A phenylalanine, exposed on a β-strand and flanked by acidic and histidine-bearing segments, marks the binding site on our target, a cupin from Halobacteria. All structures and binding outcomes here are computed predictions, with no measurements behind them.

Target sequence: MSYRKVNYEDVDQVSSAMHFLSDPLETEQVGVTVARCDPGWNSKPHDHTDNDHEEVYVLIEGEATVVVDDEPVEMETGDALWIPPESTRQIRNGDAESAFVLVSAPSIGDDEGGDDEWLLSGFAG

Starting minibinder, 67 residues: RYISRDMVDYVDAPEDKELFRRAYRRIKAIGGEEAERLAREFLRAFSNYLDTGDIAPFRAWLERLLQ

Co-folded model of the target and the binder:
Amino acid sequence: MSYRKVNYEDVDQVSSAMHFLSDPLETEQVGVTVARCDPGWNSKPHDHTDNDHEEVYVLIEGEATVVVDDEPVEMETGDALWIPPESTRQIRNGDAESAFVLVSAPSIGDDEGGDDEWLLSGFAG
Amino acid sequence: RYISRDMVDYVDAPEDKELFRRAYRRIKAIGGEEAERLAREFLRAFSNYLDTGDIAPFRAWLERLLQ
């Protein structure tokens, strides 16, 4: 197989917004998520310290705020925001629908892409 | 494919991340219709954790799967 294609609407929605594309696409180096945010939706604050991922949030529809380490960053359609692994990030959507594409790399924090899946990267046992 | 490796960073504690990873591996190893059913249960429990902030029900589900 020389390529893979998936429509994010065909991928299970998590937390009423997020469609995680990396596994359906079987990516080895990048993480890709589409978040379609309903009015008033907020993501769970989190960071990527353990995986040492840099991440870019691209707002492709609407307006929203991304809180990075307690600092609100207002986003307009077309804005891209780079977030270092150690920063806590949270999407705080406003009173209208918005959509983000979230891209991260590398996808495996303690393995250089692994043989076939992230299963090797998280196992310390 | 119902479960993504990119979800694990939403889990805060290292022990819970390890349970997450073990459950992911277990479900993939089972395969077939059973794995699809388990993945849907996994995602429901994970979504509830993300929405409520309460890891306890999700952790309990993971532990039961891994028995």

That phenylalanine is target F20. The binder covers it with S4, just ahead of helix 1, and with D6, M7 and Y10 on that helix. Binder helix 3 lies against the target loop running from D12 to S15. This design is the current lead, and each candidate is built from and compared with whichever design holds that place.

Candidate 1 combines Y2->S, A23->V and L50->M, and predicted binding is much weaker. In the lead, binder Y2 rests on target D12, binder L50 lies against target S15 and K44, and binder A23 has no lasting contact. The candidate cannot be placed reliably on the target. Losing the aromatic ring may matter, but the three mutations cannot be separated.

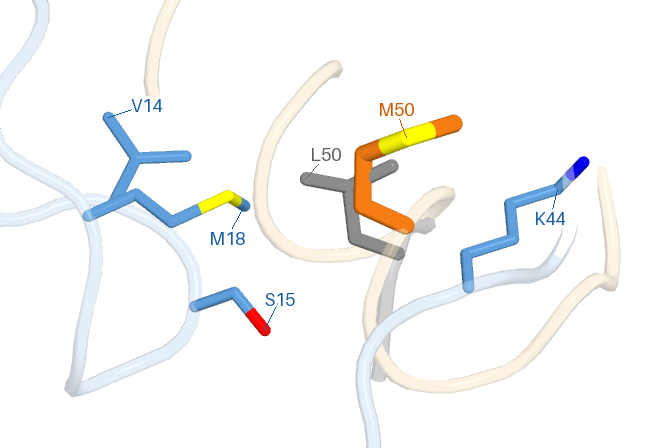
L50->M overlaid on the lead's pose, with the old side chain gray, the new one orange, and target V14, S15, M18 and K44 blue. Throughout, dashed lines are the polar contacts of just the one model drawn; a bond that most other predictions lack is treated as absent in the text.

Candidate 2, M7->Q, underperforms in silico. Methionine in helix 1 sits against target F20, whereas glutamine yields no dependable pose. The two are similar in length, so the likely problem is a polar amide where the ring favors a nonpolar partner.

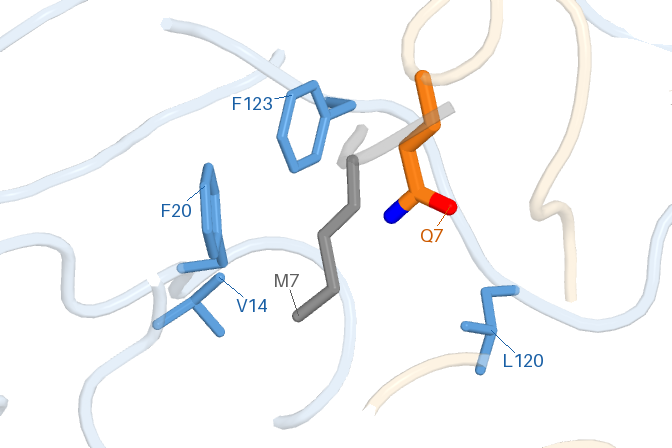
M7->Q with target V14, F20, L120 and F123.

Candidate 3, A45->S, brings a large predicted gain and becomes the current lead. Neither side chain at this helix 3 position holds a contact with the target. Elsewhere, binder R1 gains a salt bridge to target D12, and binder D9 loses a hydrogen bond to target H48. These changes do not readily explain so large an effect.

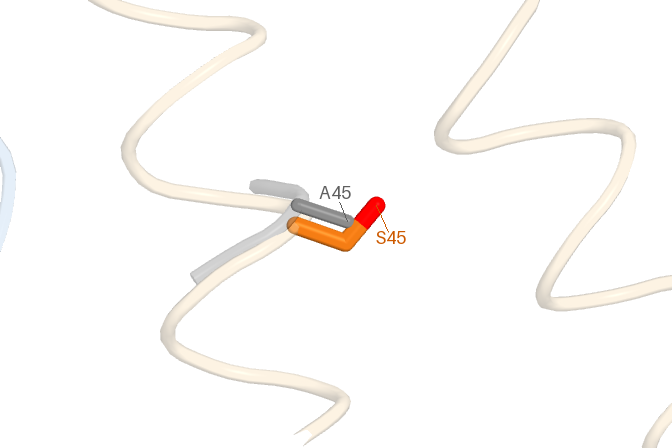
A45->S, with no target residue near enough to draw.

With M7->I, D12->E and R21->M in candidate 4, predicted affinity falls sharply. Isoleucine still meets target F20 and adds F123, while glutamate preserves the salt bridge to target K44. Methionine in helix 2 trades arginine's salt bridge to target D50 for packing on W118, and the binder shifts. The lost charge pair is a plausible cause, though it is not tested alone.

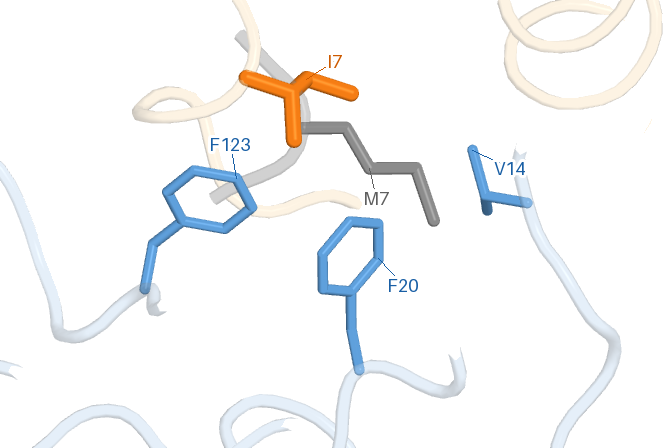
M7->I with target V14, F20 and F123.

Candidate 5 carries K28->N, a predicted loss. The helix 2 lysine only grazes target D23, and asparagine makes no stable contact. Binder R1 and Y2 also lose contacts. A positive charge near this acidic patch may help even without close packing.

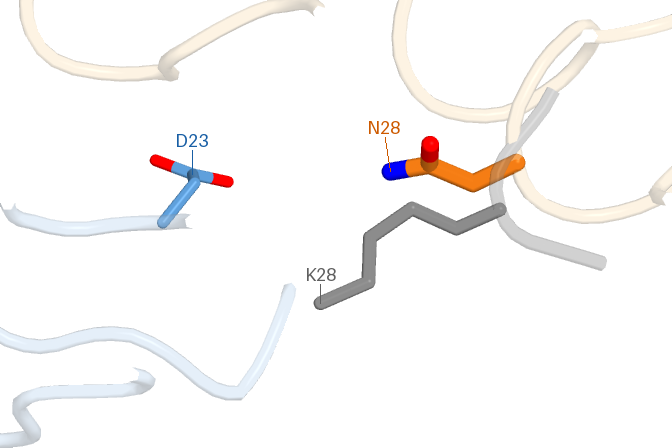
K28->N with target D23.

Candidate 6 joins D9->W, A35->S and L50->V and underperforms by a wide margin in silico. Tryptophan in helix 1 spreads over target H48, N51 and H53 but lacks aspartate's hydrogen bond to N51. The shorter valine keeps target K44 and loses S15, while binder position 35 stays out of contact. No single mutation can be blamed, but the broader packing does not rescue the set.

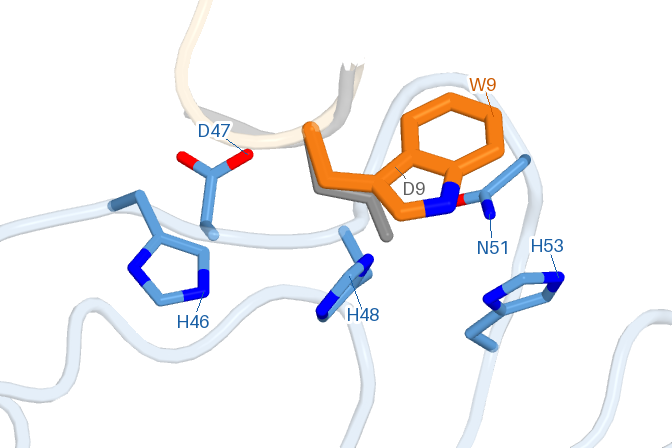
D9->W with target H46, D47, H48, N51 and H53.

For candidate 7, R5->D, predicted binding is weaker. In helix 1, the arginine hydrogen-bonds to target T27, including its backbone, and has a backbone hydrogen bond with target D23. Aspartate instead lies against target N51 in a shifted pose that puts binder D6 near the like charge of target E55. Another carboxylate probably suits this acidic surface poorly.

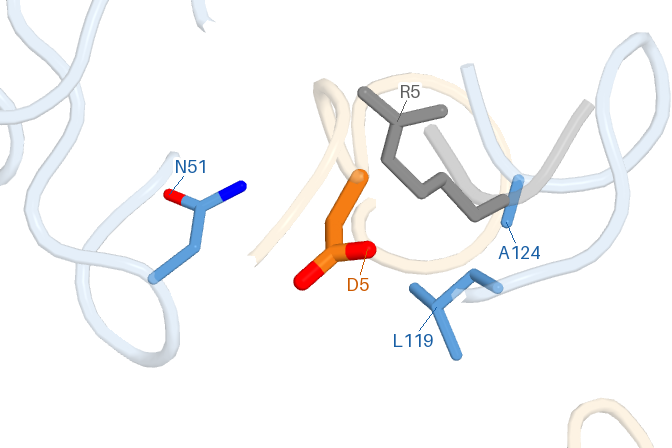
R5->D, with the old binder overlaid on the new pose, beside target N51, L119 and A124.

Candidate 8 introduces R25->H, K28->R and Y49->R, and the predicted loss is large. In the lead, binder Y49 packs against and hydrogen-bonds to target K44, binder K28 brushes target D23, and binder R25 has no regular partner. No trustworthy pose emerges afterward. Arginine facing a lysine could be repelled, but that remains a guess.

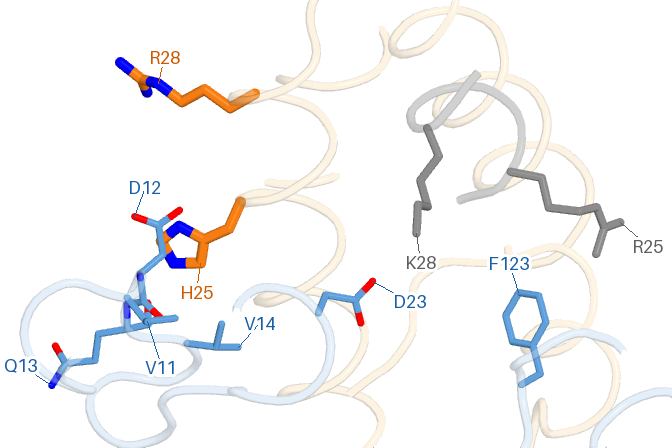
R25->H and K28->R overlaid on the lead's pose, with target V11 to V14, D23 and F123.

In candidate 9, S4->A, predicted affinity falls. Alanine still touches target F20 and D23 but cannot make serine's side-chain hydrogen bond to D23. Since only a hydroxyl is removed, that group probably helps seat the start of helix 1.

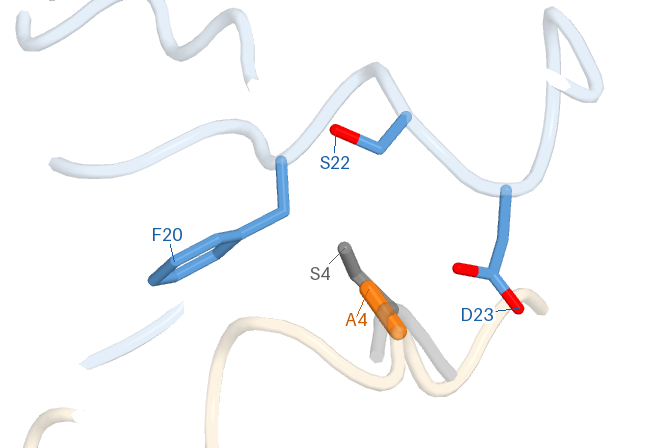
S4->A with target F20, S22 and D23.

Candidate 10, L43->V, leaves predicted binding about the same, and the lead stays. Leucine in helix 3 rests on target D12, while valine just skims Q13 and V14, so this packing seems dispensable. Binder R1 also loses its salt bridge, a caution against crediting that bridge for candidate 3.

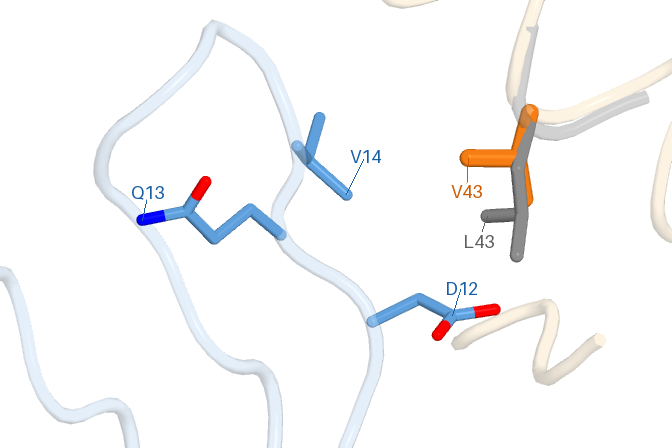
L43->V with target D12, Q13 and V14.

Candidate 11, Y2->H, outperforms the lead in silico and replaces it. Tyrosine in the N-terminal loop by now lies against target D23 and P24, and histidine keeps only P24. A smaller polar ring may suit the acidic surroundings, but the contacts alone do not explain the gain.

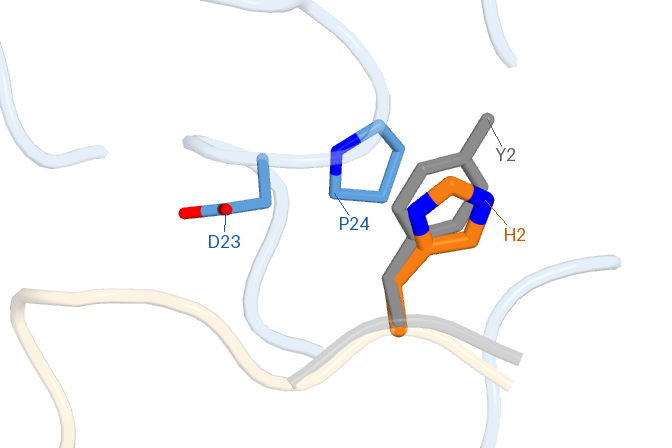
Y2->H with target D23 and P24.

Candidate 12 makes the binder mutations F20->W, I30->V and A56->V, and predicted affinity rises, so all three pass into the current lead. These positions in helices 2 and 4 have no persistent target contact before or after. Target D23 changes partners, gaining a hydrogen bond with binder H2 and losing bonds with binder R5 and Y24. The effect may come through the binder's own packing, and no one mutation can take the credit.

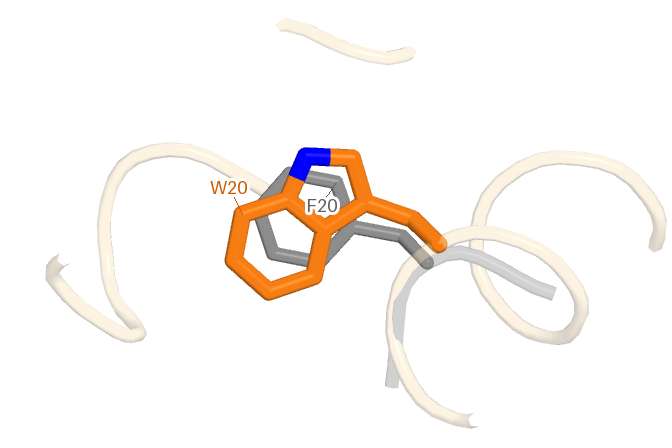
Binder F20->W, with no target residue near enough to draw.

Candidate 13, R5->F, gives much weaker predicted binding. The lead's arginine hydrogen-bonds to the backbone of target T27 and E28. Phenylalanine has no side-chain donor and settles against target I108, G109 and D110 instead, while binder R21 loses its salt bridge to target D50. The new packing apparently cannot replace those polar contacts.

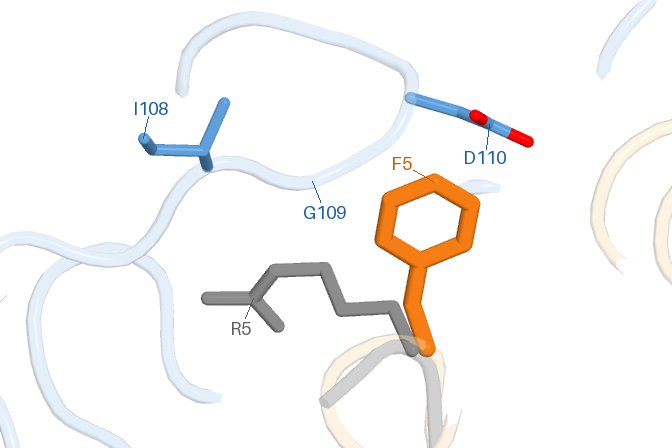
R5->F, with the old binder overlaid on the new pose, beside target I108, G109 and D110.

Candidate 14 combines R1->K, S4->H and D6->N, and predicted affinity drops steeply. Lysine touches target D12 without the salt bridge. Histidine bonds to target D23 but gives up serine's hold on target F20. Asparagine abandons aspartate's hydrogen bond to target S22 for contacts around N51, I108 and F123. The pose shifts, and binder Y10 leaves target M18 and F20, suggesting that the original trio collectively helps position helix 1.

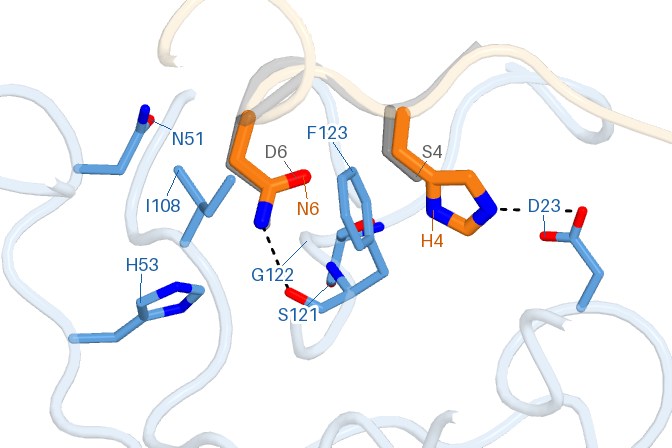
S4->H and D6->N, with the old binder overlaid on the new pose, among target residues including D23, N51, I108 and F123.

Candidate 15, R5->P, shows a large predicted loss. The bonds to target T27 and E28 disappear, proline finds no steady partner, and the binder moves. Binder S4 also loses its bond to the backbone of target F20. Proline's inability to donate hydrogen bonds is a likely contributor.

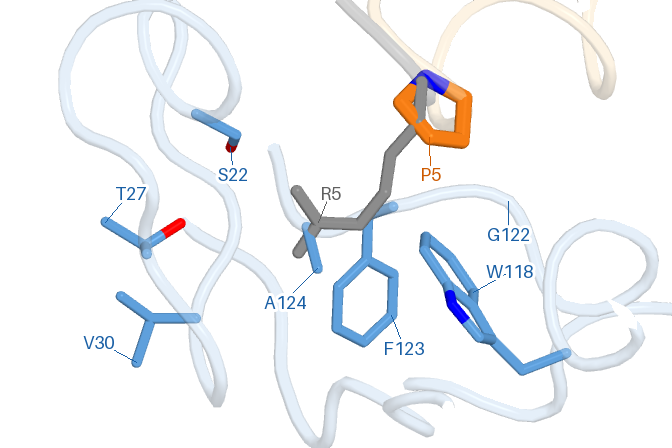
R5->P with target residues including S22, T27, V30 and W118.

Candidate 16, R5->I, underperforms heavily in silico. Isoleucine makes a backbone hydrogen bond with target D23 and leans on I108 and D110, but the bonds to T27 and E28 are gone. Binder H2 also lets go of target D23 and P24. Acidic, aromatic, cyclic and branched replacements all fall short, which points to arginine's long reach and charged donor group.

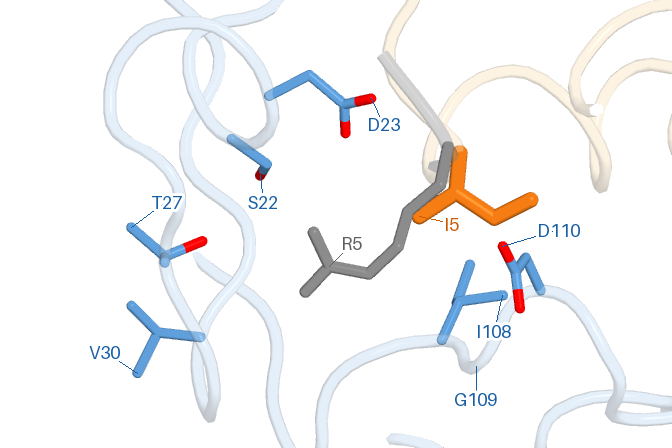
R5->I with target residues including D23, T27, I108 and D110.

The best design overall is candidate 12, which carries Y2->H, F20->W, I30->V, A45->S and A56->V. Its predicted binding is much stronger than the starting design's, and its interface is modelled with confidence.

Final sequence: RHISRDMVDYVDAPEDKELWRRAYRRIKAVGGEEAERLAREFLRSFSNYLDTGDIVPFRAWLERLLQ

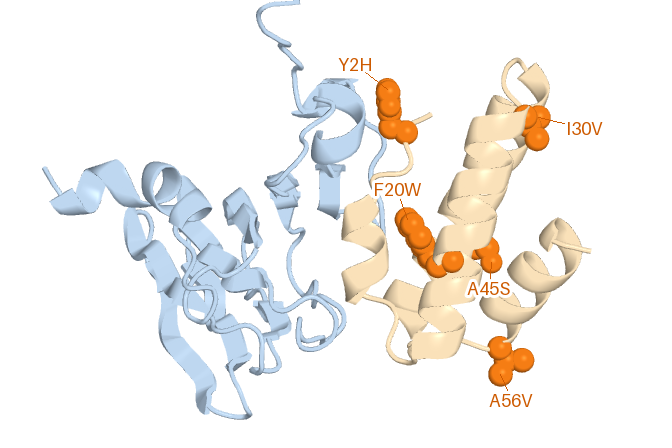
The whole final complex, with the target pale blue, the binder pale orange, and side chains that differ from the start as orange spheres.

The predictions favor a binder that covers target F20 with nonpolar and aromatic side chains, here M7 and Y10, and surrounds them with specific polar contacts. The clearest single-mutation evidence supports methionine at binder position 7, arginine at 5 reaching the backbone of target T27 and E28, a small hydroxyl at 4, and histidine at 2 and lysine at 28 beside target D23. Away from the interface, the predictions favor binder S45 and, as a group, W20, V30 and V56.

Other contacts are changed only in combination, so their support is less direct: binder D6 with target S22, binder D9 with target N51, binder R21 with target D50, and binder Y49 and L50 with target K44 and S15. The predictions argue against a polar amide at binder position 7, against removing the positive charge at 5 or 28, and against exchanging the hydrogen bonds at 4 or 5 for nonpolar packing.